Engineer: The surface in question is a mostly helical face of a plasmid stabilization protein from Devosiaceae, with a short strand at one edge. A 63-residue minibinder lays two helices across it.

Target: MRSVRWSNRADKSLASIFLYLARRNPEAAHAVTHRIVEAGDALGQHSTGRPGRLPHTYVKSLTDISYILSYRIEGRGAAETIVILDVLHSRRGRLPG

Starting binder: MSEEEKEEIKRRRREIFYNLGLAFKEIQKKEKSGELSSKEADRAAFIAHDKAVELLEELNALQ

Predicted structure:
């Protein structure tokens, strides 16, 4: 089981997603961001993303809510760590923030 | 970092977003009641967002 770390960029993207959603629907903003955080933390148990463009990078699509987690695996063996690099909307890519 | 410290970081991240949600519910309530204009509500929302970002940056510094 690998540790999961959230980059500053990924956390800023989460906060921007929250801001965009919450002005109309705070409950939806919480549900969506909770789902994203849960999915990112779950990658430590099973890295289920597809390979990204760069070595050691991966993409996990959350098709139910239309978000993508970009992540990498750092380190070797038992010291491997999942680093969540960003959260992107499937159709718009990077959110404002 | 111990497993306990990692779980505490996860808990604190969830708490930051939970508290941000409470702030947005209060802003929405005040906008609906007329206590805040839409412009004032947008400003309050941005301030709450910026505070959450500050807390997340502090949390990530522990990782």
């Amino acid at each position: 089981m690998r540790s999961v770390r959230w980059s500053n960029r990924a956390d800023k993207s989460l906060a921007s997603i929250f801001l965009y959603l919450a002005r109309r629907n705070p409950e939806a903003a919480h549900a969506v961001t909770h789902r994203i955080v849960e999915a990112g933390d779950a990658l430590g148990q099973h890295s289920t993303g597809r390979p990204g463009r760069l070595p050691h990078t991966y993409v996990k699509s959350l098709t139910d809510i239309s978000y993508i987690l970009s992540y990498r695996i750092e380190g070797r063996g038992a010291a491997e760590t999942i680093v969540i690099l960003d959260v992107l909307h499937s159709r718009r890519g990077r959110l404002p923030g | 970092m111990s497993e306990e410290e990692k779980e505490e970081i996860k808990r604190r991240r969830r708490e930051i977003f939970y508290n941000l949600g409470l702030a947005f519910k209060e802003i929405q309530k005040k906008e609906k009641s007329g206590e805040l204009s839409s412009k004032e509500a947008d400003r309050a929302a941005f301030i709450a967002h910026d505070k959450a970002v500050e807390l997340l940056e502090e949390l990530n510094a522990l990782q």

Analyst: Every structure and binding outcome here is a computed prediction, and nothing is measured. Each variant is compared with the incumbent, the best design so far.

Engineer: What does L56F do? Binder Leu56, in helix 2, rests against target Asp11.

Analyst: By the model, the variant is less likely to bind. The ring still touches Asp11, but binder Asn60 loses its hydrogen bond to the backbone of target Trp6. The extra bulk may disturb that end of the helix.

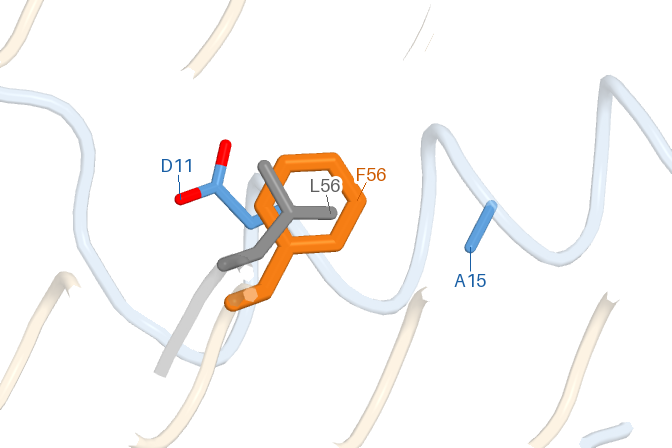
L56F beside target Asp11 and Ala15, with the old side chain gray, the new one orange and target residues blue. Each close-up shows one of several predicted models, with close polar atoms joined by dashes; some don't hold up in repeat predictions, and the text doesn't count them.

Engineer: And R13E? Binder Arg13, in helix 1, lies against target Trp6 and Val37 and forms a salt bridge with Asp11.

Analyst: Binding becomes far less likely, and the model finds no reliable placement for the binder. Glutamate probably repels Asp11 while offering less chain to cover the hydrophobic neighbors.

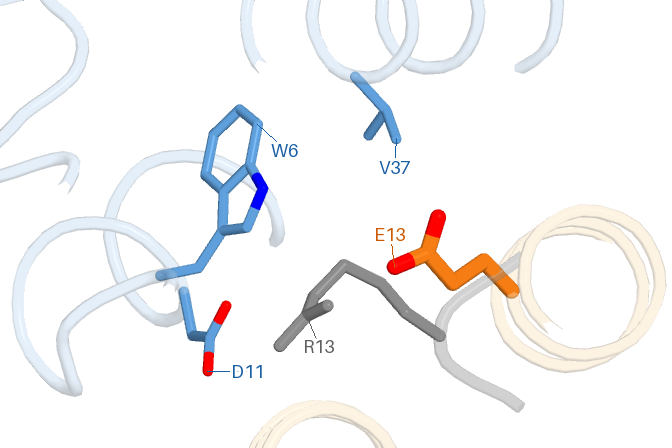
R13E with target Trp6, Asp11 and Val37.

Engineer: F24V changes a helix 1 ring that contacts target Phe18, Leu19, Ala22 and Pro26.

Analyst: That variant is less likely to bind in the model. Valine reaches only Ala22, and binder Lys25 and Gln28 stop packing on target Pro26. Gln28 gains backbone hydrogen bonds, but these apparently cannot make up for the uncovered hydrophobic surface.

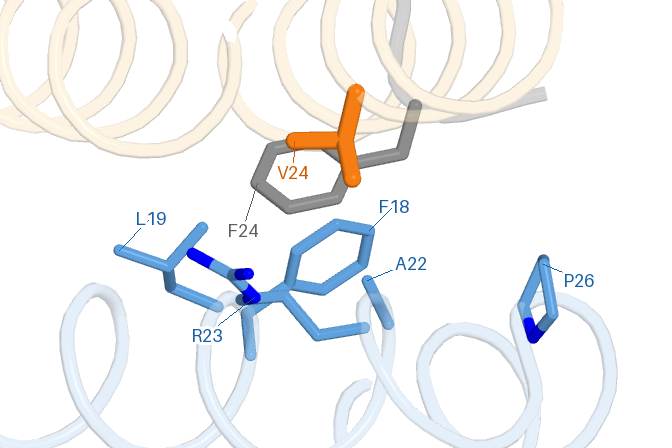
F24V with target Phe18, Leu19, Ala22 and Pro26.

Engineer: What about F17Y, A41T and L56F together? Binder Phe17 sits on target Leu14 and Phe18, binder Ala41 grazes target Arg23, and binder Leu56 meets target Asp11.

Analyst: The predicted chance of binding drops sharply, with no dependable pose. Burying a tyrosine hydroxyl could be costly, but L56F already hurts alone and the blame cannot be divided.

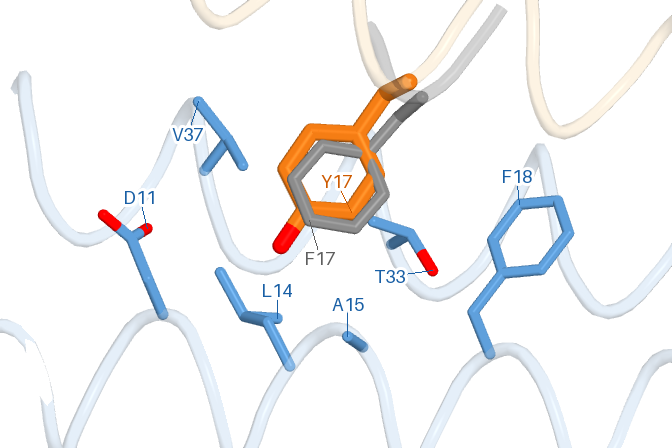
F17Y among target Leu14, Ala15, Phe18 and Val37.

Engineer: Take R13T, A41E and F46T. Binder Arg13 pairs with target Asp11, binder Ala41 skims target Arg23, and binder Phe46 leans on target Leu19.

Analyst: The model makes this far less likely to bind and cannot settle on a complex. Losing the arginine's charge is a plausible cause, though a hydrophobic contact is altered too.

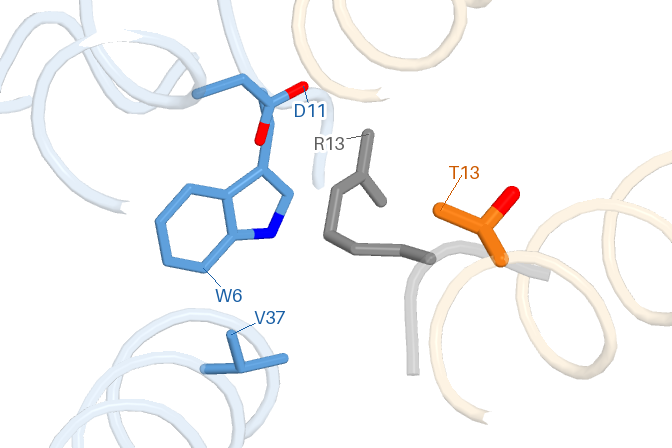
R13T laid onto the incumbent's pose, with target Trp6, Asp11 and Val37.

Engineer: How about F24W, D42N and Q63R? Binder Phe24 covers the patch around target Leu19, binder Asp42 bridges to target Arg23, and binder Gln63, at the chain's end, meets target Arg5 and the Trp6 backbone.

Analyst: Far less likely to bind, by the model, and no arrangement is convincing. Tryptophan might crowd the patch, asparagine gives up a charge pair, and arginine could repel target Arg5. None is tested alone.

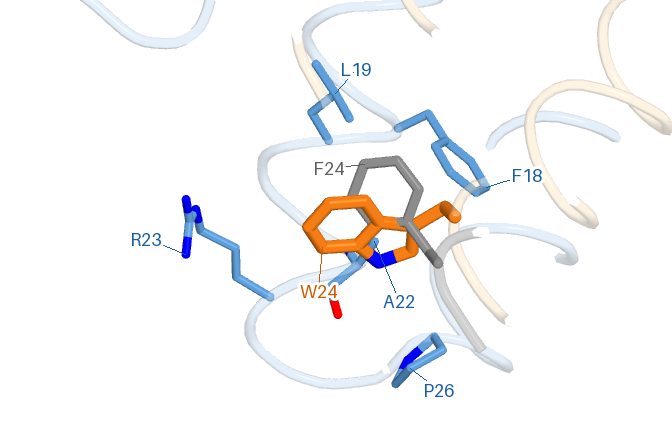
F24W with target Phe18, Leu19, Ala22 and Pro26.

Engineer: E57H replaces a helix 2 glutamate that forms a salt bridge with target Lys12.

Analyst: The model rates binding as less likely. Histidine touches target Asn8 instead, and the bridge is gone, which suggests that Lys12 prefers an acidic partner.

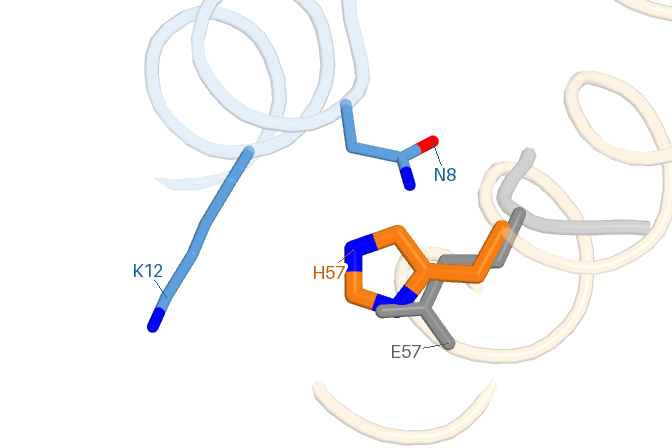
E57H with target Asn8 and Lys12.

Engineer: Consider K10M, E57P and N60T. Binder Lys10 lies against target Asp41, binder Glu57 pairs with target Lys12, and binder Asn60 hydrogen bonds to target Asn8, Asp11 and the Trp6 backbone.

Analyst: This one is much less likely to bind, by the model. Methionine keeps the Asp41 contact, proline hardly reaches Asn8, and threonine rests on Asn8 without the old hydrogen bonds. The lost polar links probably matter, and proline may also distort helix 2.

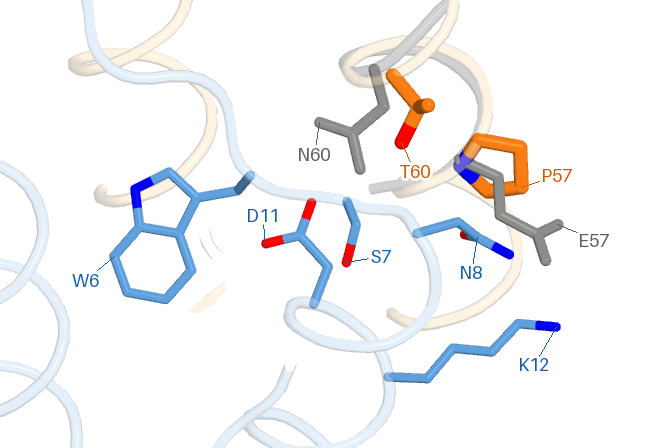
N60T and E57P with target Trp6, Asn8, Asp11 and Lys12.

Engineer: What does R13Y make of binder Arg13's site among target Trp6, Val37 and Asp11?

Analyst: Predicted binding is far less likely, with the binder's position unresolved. A ring could cover hydrophobic surface but cannot form the salt bridge, so the positive charge seems important.

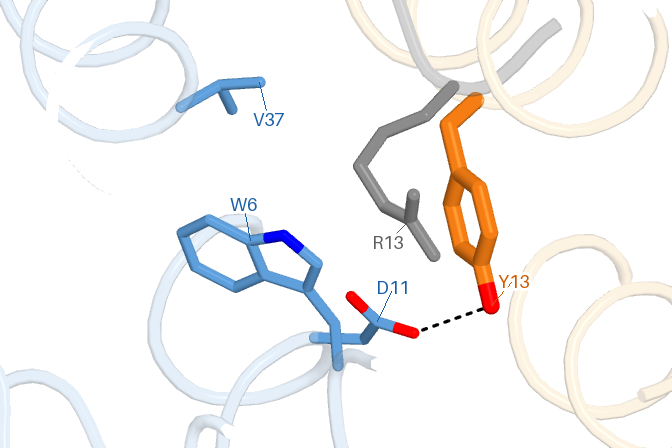
R13Y with target Trp6, Asp11 and Val37.

Engineer: And L20R? Binder Leu20, in helix 1, touches target Phe18.

Analyst: The variant comes out far less likely to bind, and the model offers no trustworthy pose. A long, charged side chain is probably hard to bury beside Phe18.

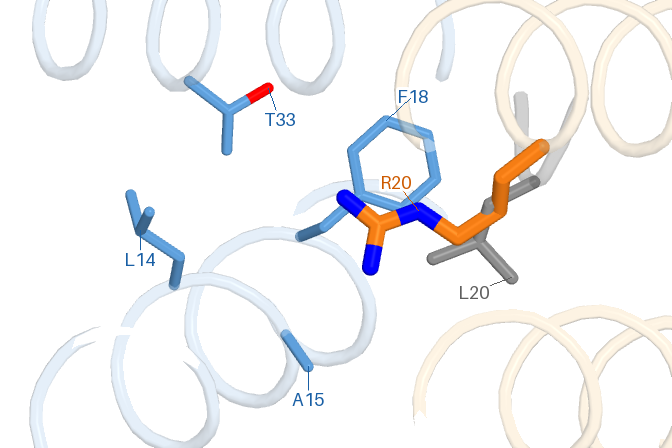
L20R with target Leu14, Ala15, Phe18 and Thr33.

Engineer: F24Y adds a hydroxyl to the binder ring lying on target Phe18, Leu19, Ala22 and Pro26.

Analyst: By the model, it is far more likely to bind, and it becomes the incumbent. Tyrosine keeps those contacts except Pro26. Binder Arg14 gains a salt bridge to target Asp41, and binder Phe17 reaches target Ala15. Both changes also appear in losing variants, so the contacts do not explain the size of the gain.

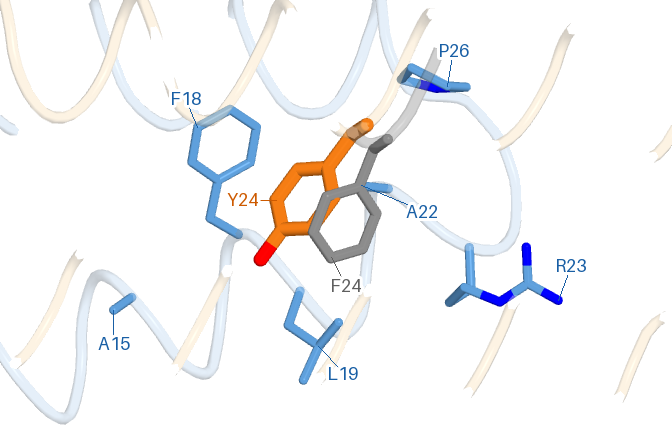
F24Y with target Phe18, Leu19, Ala22 and Pro26.

Engineer: With Tyr24 carried forward, what about R13P, R14N and Y18R? Binder Arg13 meets target Trp6 and Asp11, binder Arg14 pairs with target Asp41, and binder Tyr18 touches target His30.

Analyst: Binding is much less likely in the model, which yields no credible complex. Removing the arginines that face the aspartates could suffice, as could a proline within helix 1.

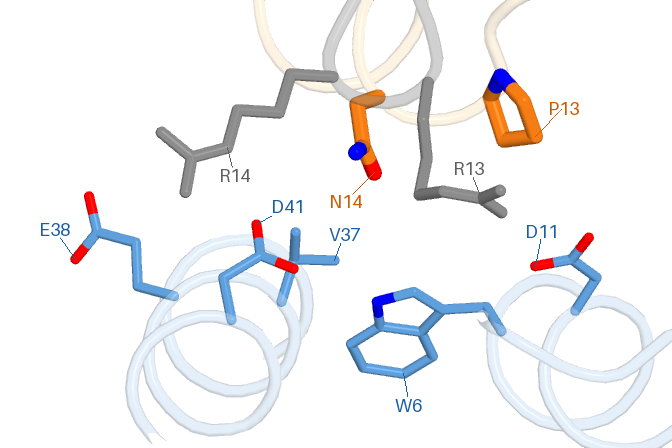
R14N and R13P with target Trp6, Asp11, Val37 and Asp41.

Engineer: Now G21F, Y24A and E57D. Binder Gly21 scarcely contacts target Phe18 and His30, binder Tyr24 covers target Phe18, Leu19 and Ala22, and binder Glu57 pairs with target Lys12.

Analyst: The variant is more likely to bind, by the model, and all three edits enter the incumbent. Phe21 spreads over target Phe18, Pro26, Glu27 and His30, Ala24 touches Phe18 and Pro26, and Asp57 keeps the salt bridge. The new ring may compensate for the one removed, which valine at 24 had nothing to do for it, but no edit can be credited separately.

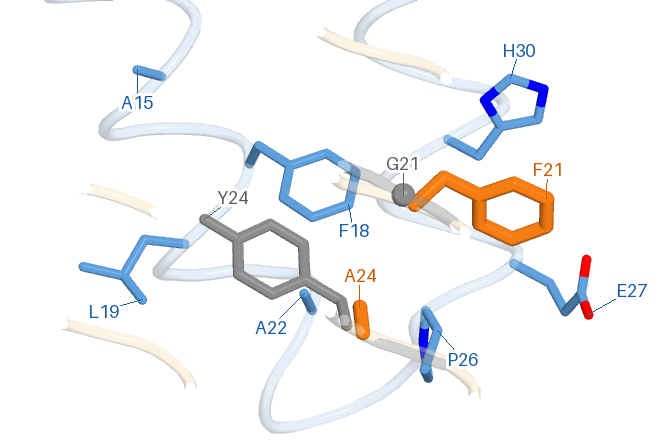
Y24A and G21F with target Phe18, Leu19, Pro26 and His30.

Engineer: From there, what do F17R, Y18E and F21Y do? Binder Phe17 lies on target Leu14 and Ala15, binder Tyr18 brushes target His30, and binder Phe21 spans target Phe18, Pro26, Glu27 and His30.

Analyst: They leave the binder less likely to bind in the model. Arg17 bridges to target Asp11, Glu18 hydrogen bonds to His30, and Tyr21 keeps the ring's contacts except Glu27. Binder Arg13 comes off target Trp6. The new polar links may not repay the lost hydrophobic packing.

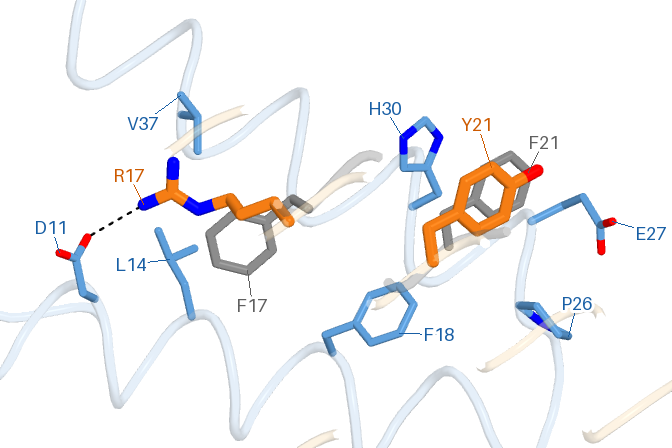
F21Y and F17R with target Asp11, Leu14, Phe18, Pro26 and His30.

Engineer: Suppose R13D, E31Y and A41T. Binder Arg13 contacts target Trp6 and Asp11, while binder Glu31 bridges to target Arg23 and binder Ala41 just reaches it.

Analyst: The modelled likelihood of binding falls steeply, and the pose is uncertain. An acid facing Asp11 recalls R13E, though losing the bridge to Arg23 may contribute.

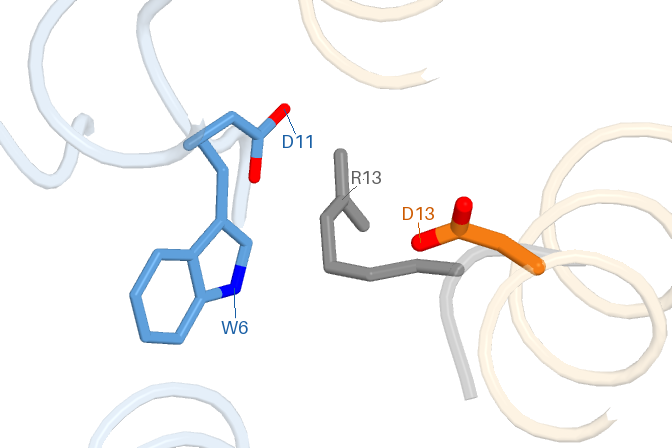
R13D laid onto the incumbent's pose, with target Trp6 and Asp11.

Engineer: What of R13N, K25R and Q63N? Binder Arg13 has those same partners, binder Lys25 lightly touches target Pro26 and Glu27, and binder Gln63 meets target Arg5 and Trp6.

Analyst: Far less likely to bind, the model says, again without a clear placement. The edits at 25 and 63 are chemically conservative, so I suspect the missing Arg13, without proof.

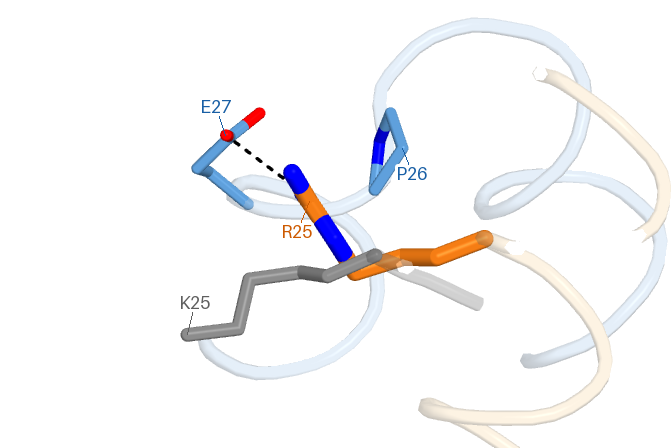
K25R with target Pro26 and Glu27.

Engineer: And K10E, K25E and E31M? Binder Lys10 rests on target Asp41, binder Lys25 grazes target Pro26 and Glu27, and binder Glu31 pairs with target Arg23.

Analyst: Binding is predicted to be much less likely. The binder shifts, none of the new residues holds a consistent contact, and binder Arg14 loses its bridge to Asp41. Placing acids near target Asp41 and Glu27 probably adds repulsion while the Arg23 pairing is lost.

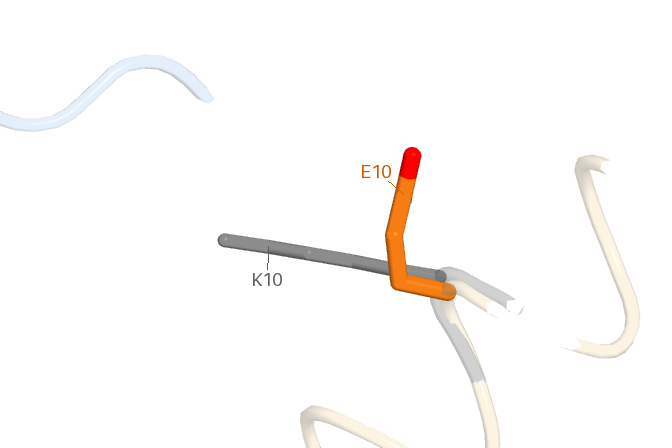
K10E with the old binder laid onto the new pose and no target residue near enough to draw.

Engineer: L20A shortens the binder leucine that touches target Phe18.

Analyst: It is about as likely to bind as before, by the model, so the incumbent stays. Alanine still touches Phe18, and binder Phe17 regains contact with that ring. Set beside L20R, this suggests that the site tolerates a smaller nonpolar residue better than a long charged one.

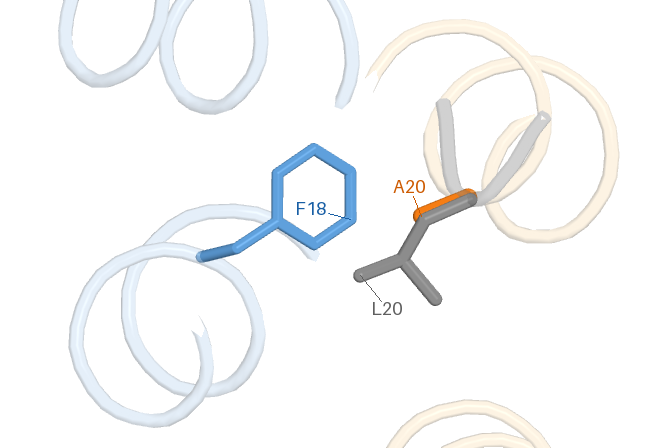
L20A with target Phe18.

Engineer: How does A24S fare? Binder Ala24 sits against target Phe18 and Pro26.

Analyst: The predicted likelihood of binding is essentially unchanged, and the incumbent keeps alanine. Serine makes the same contacts. With binder Phe21 nearby, a small side chain seems sufficient here.

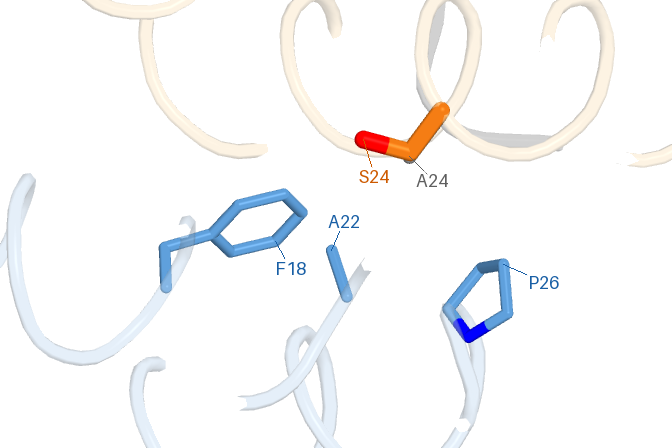
A24S with target Phe18, Ala22 and Pro26.

Engineer: Which design is best overall?

Analyst: The one carrying G21F, E57D and alanine at 24, reached by way of tyrosine. By the model, it is far more likely to bind than the starting design, and its interface is predicted with confidence.

Final binder: MSEEEKEEIKRRRREIFYNLFLAAKEIQKKEKSGELSSKEADRAAFIAHDKAVELLDELNALQ

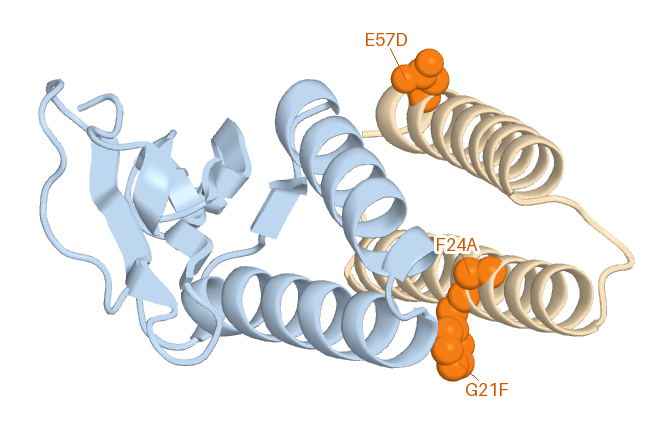
The whole final complex, with the target pale blue, the binder pale orange and side chains that differ from the start as orange spheres.

Engineer: So what does this target want from a binder?

Analyst: The predictions favor a hydrophobic center flanked by matched charges. The clearest preference is arginine at binder position 13, against target Trp6 and Asp11: every variant replacing it fares far worse, including the single edits.

In the center, they favor an aromatic ring over target Phe18, either at binder position 24, where tyrosine beats phenylalanine, or at 21 with a small residue at 24. Binder Phe17 covers target Leu14 and Ala15, and position 20 accepts leucine or alanine.

Around that, they favor an acid at binder 57 for target Lys12, and leucine over phenylalanine at 56. Evidence from combined edits also supports keeping binder Glu31 and Asp42 for target Arg23, Lys10 and Arg14 near target Asp41, and Asn60 for its hydrogen bond to target Asp11. The things to avoid are acids facing the target's acids, arginine at binder 20, shrinking 24 without a ring at 21 and, probably, proline within either helix.